Scientist: The target is the biotin carboxyl carrier protein subunit of acetyl-CoA carboxylase: MTEIKASITGNVWKILVTVGQEVEEDDEVVILESMKMEIPIESPDDGTVAEIRISEGDAVKQGAVLVVLND

The starting antibody Fv is: VH: QVQLQQSGPRLVRPSQTLSLTCAISGDSVSSTVSVWSWIRQSPSRGLEWLGRTYIFGSLRNDYAVSVKSRITVNPDTSRNQFTLQLNSVTPEDTALYYCARYGYSGGVGLRRYFAYWGQGTLVTVSS VL: QSALTQPASVSGSPGQSITISCTGTSSDVRNLYLVNWYQQHPDKAPKVLLYEGKPASSGVSSRFSGSKSGNTASLTISGLQAEDQADYHCSSRLRKRGVVFGGGTKLTVL

Predicted structure:
Amino acid sequence: MTEIKASITGNVWKILVTVGQEVEEDDEVVILESMKMEIPIESPDDGTVAEIRISEGDAVKQGAVLVVLND
Amino acid sequence: QVQLQQSGPRLVRPSQTLSLTCAISGDSVSSTVSVWSWIRQSPSRGLEWLGRTYIFGSLRNDYAVSVKSRITVNPDTSRNQFTLQLNSVTPEDTALYYCARYGYSGGVGLRRYFAYWGQGTLVTVSS
Amino acid sequence: QSALTQPASVSGSPGQSITISCTGTSSDVRNLYLVNWYQQHPDKAPKVLLYEGKPASSGVSSRFSGSKSGNTASLTISGLQAEDQADYHCSSRLRKRGVVFGGGTKLTVL
Repeated sequence: MTEIKASITGNVWKILVTVGQEVEEDDEVVILESMKMEIPIESPDDGTVAEIRISEGDAVKQGAVLVVLND
Repeated sequence: QVQLQQSGPRLVRPSQTLSLTCAISGDSVSSTVSVWSWIRQSPSRGLEWLGRTYIFGSLRNDYAVSVKSRITVNPDTSRNQFTLQLNSVTPEDTALYYCARYGYSGGVGLRRYFAYWGQGTLVTVSS
Repeated sequence: QSALTQPASVSGSPGQSITISCTGTSSDVRNLYLVNWYQQHPDKAPKVLLYEGKPASSGVSSRFSGSKSGNTASLTISGLQAEDQADYHCSSRLRKRGVVFGGGTKLTVL
């Protein structure tokens, strides 16, 4: 199980994956917005999306778990 | 408003380094809401994004896979400009080169696209 | 080959509607997102028309509209005018940091 976390505090602008989707290391999975800058959140490993804990428009804090992988 | 002015040689010999400069007015190369890019255009390949430089915490660069081994894009804050260096050029690198700004363009929310382009520099690579 | 495929050319008569397609052909552009459309007249830099199917500015005519279905984005120009004769480029965000453009479409107004 790999937890993909917010690297900064911001708002969830785009969720680029769905549950069951296979991802590779460095794939963008979520885009956050902070201070008018888009901030891509990348997968640290290969895996399959097990859970998405956020919705577009959500505010999140640095370190919040956004996506969980089965790996 | 934001203007991009290009300079650099128009003829480069094979195996040499292509170097271009993009001077910025109306914005700063160190802006945290702007991403500075190079794009080229040729009849055979159309528009081709080459790479970018931007500030997010620290200096960042992303390059297209097709040129990643040969390209460098650097900001120059003292002159408010950014440069393209493309090493080991061949005739396949002959193209019209543009610098462009991608980033926040005003208004509500994120509206990100290439709104500001330089005038273009036609670079010919030949003996 | 570009990871985005556009027809090389399309044509139409004044007053007609035409559609230009942009299809993702590689996993690098799967689920096409952040699709933009640019118009380019001869000897000029591209000018953005649409981002995410929406007008990029109030200066973009309502005759230009965008849509997306599956792995294909479309630009539709209604009420075709002579000034619409130009090249049209789509772009998309890559799965791994970067941008890609389609090969471009030459629109001829007859």

How does it sit?

Colleague: Every structure and binding verdict here comes from computation, not measurement. Numbering is sequential along each chain; binder residues are marked heavy or light, and the rest are the target's. Light R93, R95, K96 and R97 form salt bridges with an acidic surface comprising E24, D27, E28, E38 and E42. Heavy CDR3 covers W13 and K36 through E38, heavy F56 rests on I39, and light E52 pairs with K14.

Scientist: The first round is heavy Y54->R/light L94->F, where the old residues graze M37 and E28, respectively. Would weaker binding be expected than with the starting parent?

Colleague: Yes, far weaker binding is predicted. No reliable pose emerges, and such faint original contacts don't explain the loss.

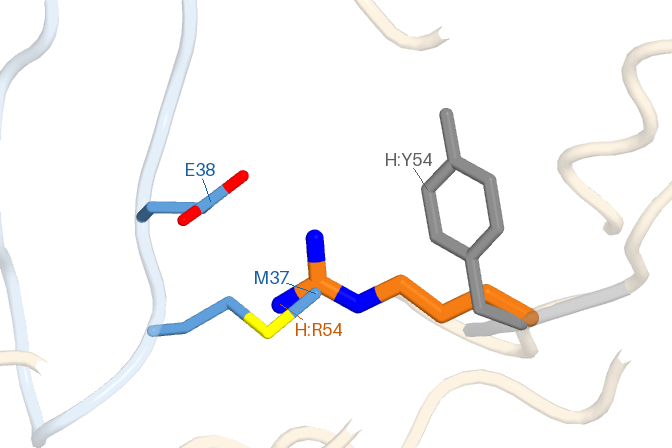
Heavy Y54->R overlaid on the parent's pose near M37 and E38, with the old side chain gray, the new orange and target residues blue. Here and below, any dashes link polar atoms that lie close in one sampled model; the text goes by what most predictions agree on, which may be fewer bonds.

Scientist: Heavy Y104 leans on K36, while light K96 pairs with E24 and D27. Would heavy Y104->T/light K96->I be a step backward?

Colleague: Yes, predicted binding worsens. The pose is uncertain, but isoleucine cannot replace lysine's salt bridges, which may contribute.

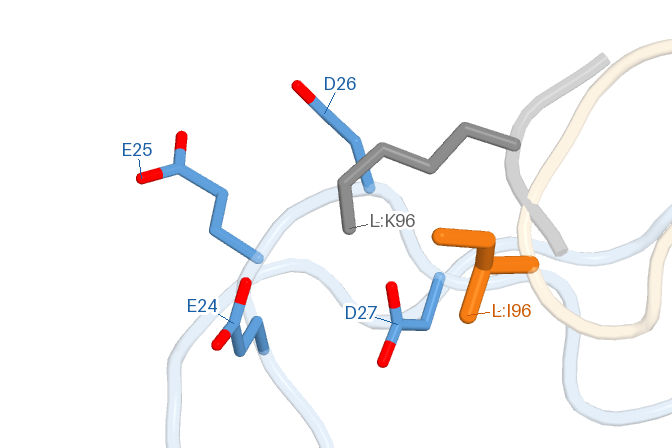
Light K96->I beside target E24 through D27.

Scientist: Light R95 pairs with D27 and hydrogen-bonds to E28's backbone. Should light R95->H/K96->Y bind worse than the parent?

Colleague: Yes, far worse by prediction, with no dependable pose. Removing two positive charges from an acidic loop's edge is the likely cost.

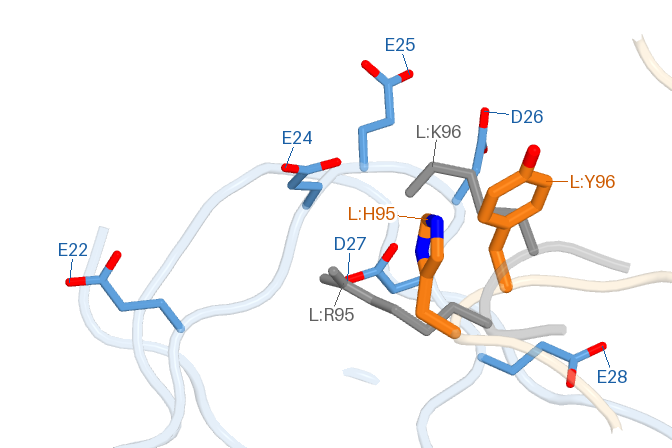
Light R95->H/K96->Y overlaid on the parent's pose near target E24 through E28.

Scientist: Heavy R111 has no stable contact, and light Y33 touches L16. Does heavy R111->L/light Y33->I make the binder stickier?

Colleague: Yes, stickier as modelled, so this becomes the parent. Light I33 still meets L16, plausibly a good aliphatic match, and heavy L111 has no lasting partner. Neither mutation can be credited alone.

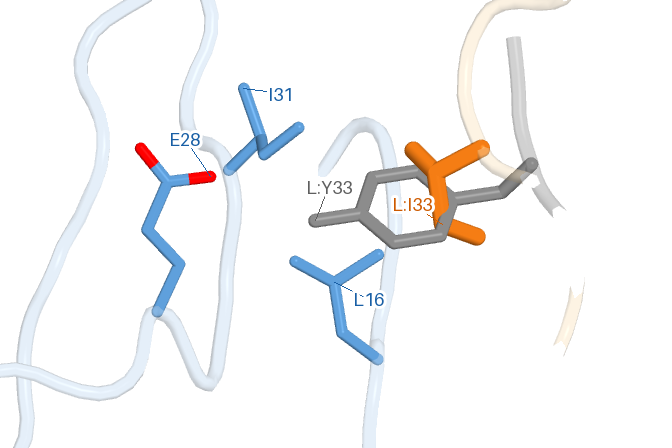
Light Y33->I with target L16, E28 and I31.

Scientist: Next is heavy T32->S/heavy G109->S/light R93->N. The threonine brushes M37, the glycine holds nothing, and the arginine starts out against E28, E38 and I31. Is the effect on affinity positive, negative or null?

Colleague: Strongly negative, in prediction. Lost salt bridges are a possible cause, though there is no trustworthy pose to check.

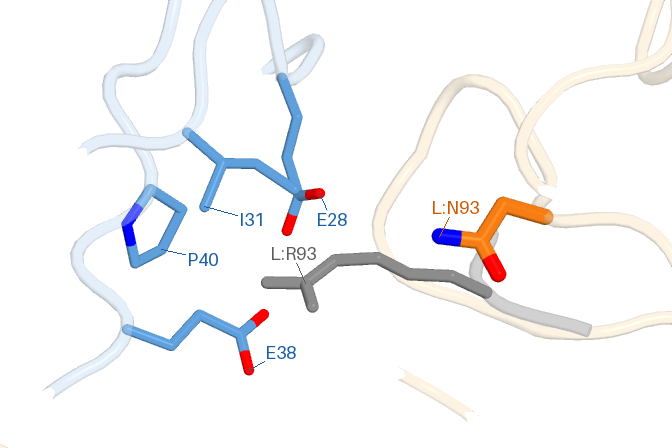
Light R93->N with target E28, I31, E38 and P40.

Scientist: Weaker or stronger: just heavy G109->S/light R93->N?

Colleague: Much weaker, as computed, and again without a clear pose. The loss therefore doesn't require heavy T32->S.

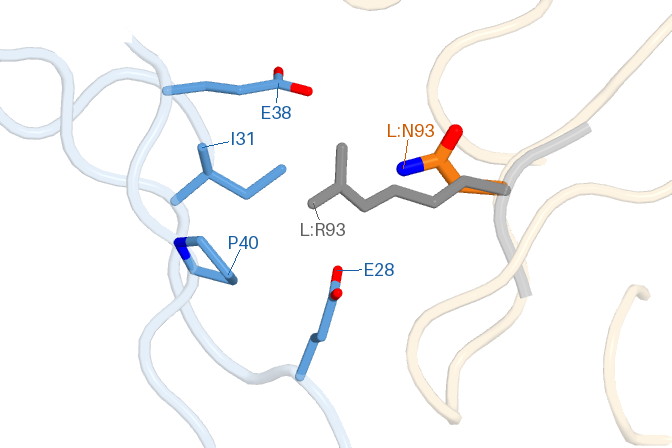
Light R93->N near target E28, I31, E38 and P40.

Scientist: In heavy Y102->S/Y104->S/G109->S, only heavy Y104 has a steady partner beforehand, hydrogen-bonding to K36. Would poorer binding be expected?

Colleague: No, better binding is predicted, and all three carry forward. Heavy S109 makes backbone-to-backbone hydrogen bonds with K36 and E38 and touches M37, while heavy V108 reaches W13. The other two serines hold nothing. Perhaps shedding bulky tyrosines lets the loop lie along the target's strand.

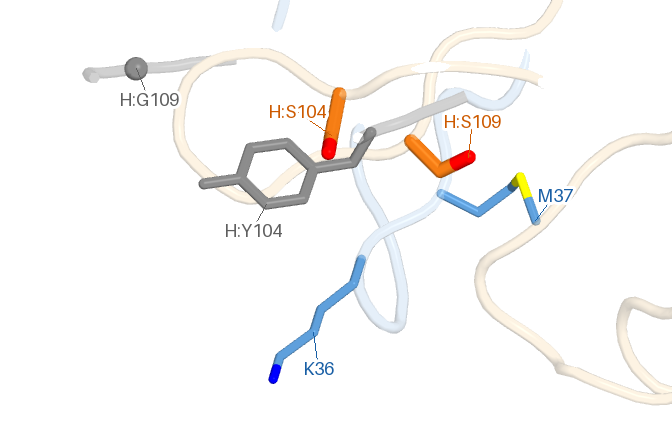
Heavy Y104->S/G109->S near K36 and M37, with the old binder overlaid on the new pose.

Scientist: Light L34 now rests on K14, and light R95 pairs with E24 and D27. Would light L34->Q/R95->I be a step backward?

Colleague: Yes, modelled binding worsens greatly. The pose shifts, with light Q34 on W13. Light I95 keeps the backbone bond to E28 but loses the salt bridges, suggesting that charge matters there.

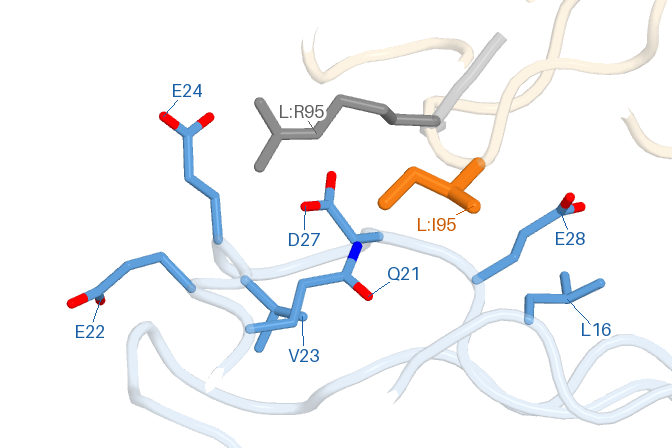
Light R95->I with target residues including L16, E24, D27 and E28.

Scientist: Heavy V33 skims M35 through M37, while light R97 pairs with E42 and hydrogen-bonds to E28. Should heavy V33->A/light R97->K bind worse than the parent?

Colleague: Yes, it is expected to. Light K97 retains only the salt bridge, and heavy S109 loses its bond to K36. Preserving charge apparently doesn't preserve the fit, though either mutation could be responsible.

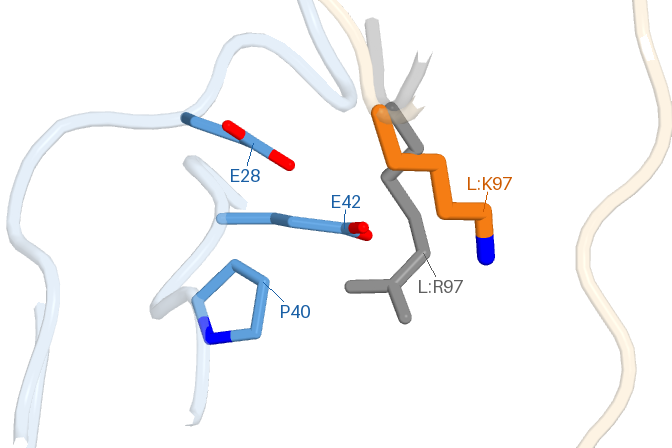
Light R97->K with target E28, P40 and E42.

Scientist: Heavy L111 now lies against E38 and P40, with a backbone bond to E38, and light I33 meets L16. Does heavy L111->R/light I33->H make the binder stickier?

Colleague: No, far less sticky by prediction, with no settled pose. Both sites may now prefer nonpolar packing.

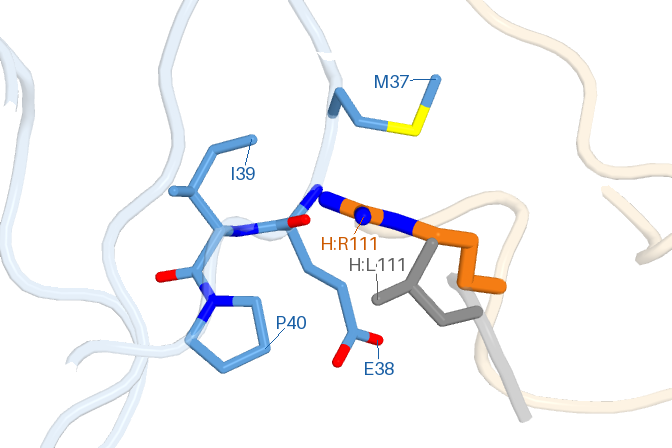
Heavy L111->R overlaid on the parent's pose beside target M37 through P40.

Scientist: Heavy T32 still brushes M37, and light R93 contacts L16, I31 and E28. On this parent, is the effect of heavy T32->S/light R93->N positive, negative or null?

Colleague: Positive for computed affinity, giving a new parent. Light N93 has no stable contact, but light R97 gains P40 and heavy Y54 gains M37. This design differs from round five's only by heavy Y102->S/Y104->S, so the altered heavy loop may make the arginine dispensable.

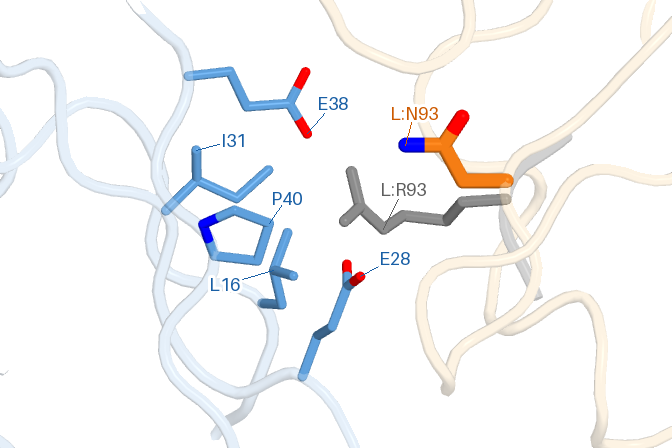
Light R93->N with target L16, E28, I31, E38 and P40.

Scientist: Heavy G107 grazes K36, and heavy L110 sits on W13 and E38. Weaker or stronger: heavy G107->Y/L110->I?

Colleague: Weaker, as modelled. Both positions keep their partners, while M37 trades heavy Y54 for heavy S109, so the contacts offer no clear explanation.

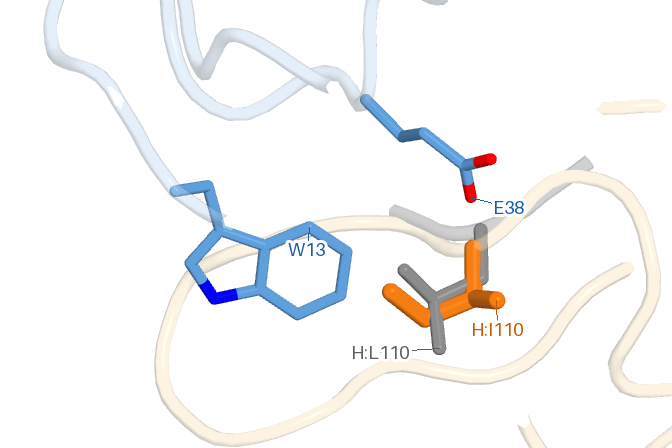
Heavy L110->I with target W13 and E38.

Scientist: Light L34 touches K14, and light K96 engages E24 through D27. Would weaker binding be expected from light L34->H/K96->L?

Colleague: Yes, much weaker binding is predicted, and the pose is unresolved. Lost charge is again a plausible reason, although light K96 is never changed alone.

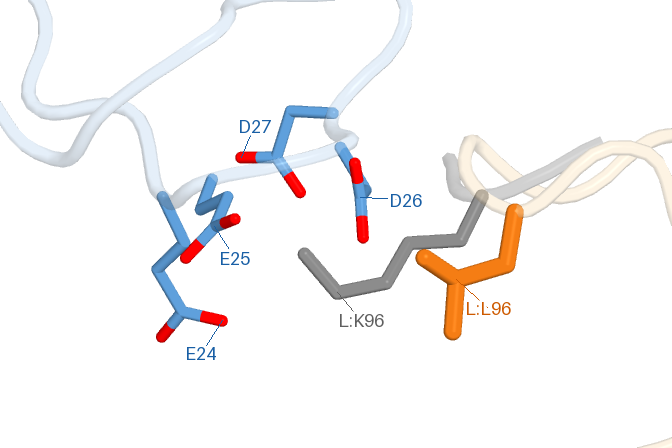
Light K96->L overlaid on the parent's pose beside target E24 through D27.

Scientist: Heavy Y113 has no lasting contact, while light R30 forms a salt bridge with D27. Would heavy Y113->L/light R30->G be a step backward?

Colleague: No, a predicted step forward, and both are kept. Neither new residue holds the target. Heavy V108 regains W13 and heavy S109 regains M37, while heavy R112 loses its bridge to E38 and light R95 its backbone bond to E28. The benefit may be indirect, through loop repositioning.

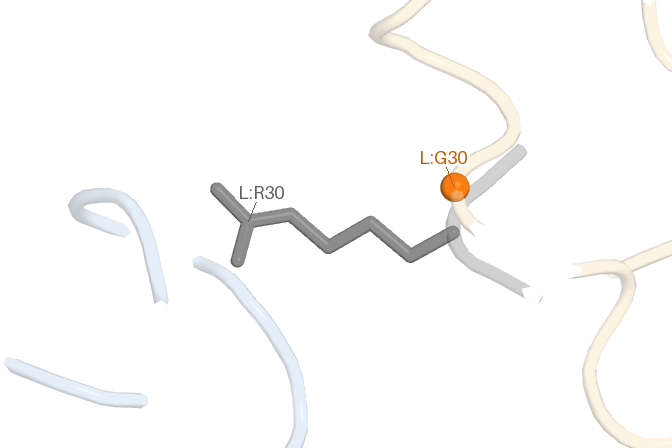
Light R30->G, with the old binder overlaid on the new pose and no target residue close enough to draw.

Scientist: Heavy S109 and L111 bond to the target around E38, and light L34 rests on K14. Should heavy S109->D/heavy L111->Y/light L34->R bind worse than the parent?

Colleague: Yes, far worse in prediction, with no credible pose. Aspartate near E38 and arginine near K14 could each meet repulsion, and tyrosine may crowd P40.

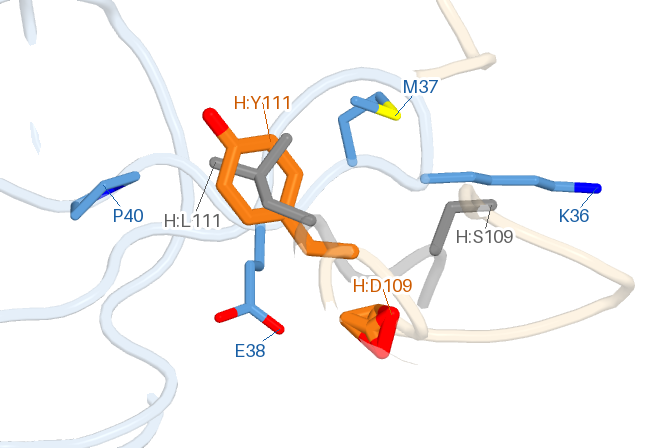
Heavy S109->D/L111->Y with target K36, M37, E38 and P40.

Scientist: Which design comes out best?

Colleague: Round fourteen's, which has a confidently modelled interface and is predicted to bind far better than the start: VH: QVQLQQSGPRLVRPSQTLSLTCAISGDSVSSSVSVWSWIRQSPSRGLEWLGRTYIFGSLRNDYAVSVKSRITVNPDTSRNQFTLQLNSVTPEDTALYYCARSGSSGGVSLLRLFAYWGQGTLVTVSS VL: QSALTQPASVSGSPGQSITISCTGTSSDVGNLILVNWYQQHPDKAPKVLLYEGKPASSGVSSRFSGSKSGNTASLTISGLQAEDQADYHCSSNLRKRGVVFGGGTKLTVL

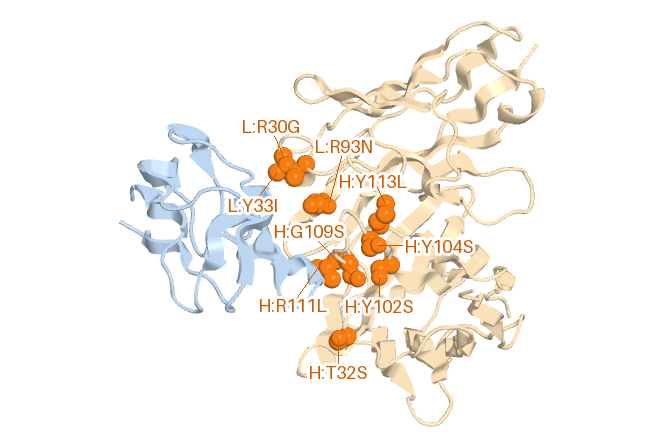
The final complex, with the target pale blue, the binder pale orange and side chains changed from the start as orange spheres.

Scientist: What does this target want from a binder?

Colleague: The predictions favor a heavy CDR3 whose backbone bonds to K36 and E38 through heavy S109 and L111, with small residues at heavy 102 and 104. Nonpolar side chains supply the packing: heavy V108 and L110 on W13, heavy L111 on P40, heavy F56 on I8, M37 and I39, and light I33 on L16.

They also favor light L34 and E52 beside K14, and basic light R95, K96 and R97 along the acidic surface. Variants that neutralize light 95 or 96, or introduce charge at heavy 109 or 111, fare poorly, though always alongside other mutations. Not every salt bridge needs keeping: light R93 and R30 both disappear in improved designs once the heavy loop lies along the strand.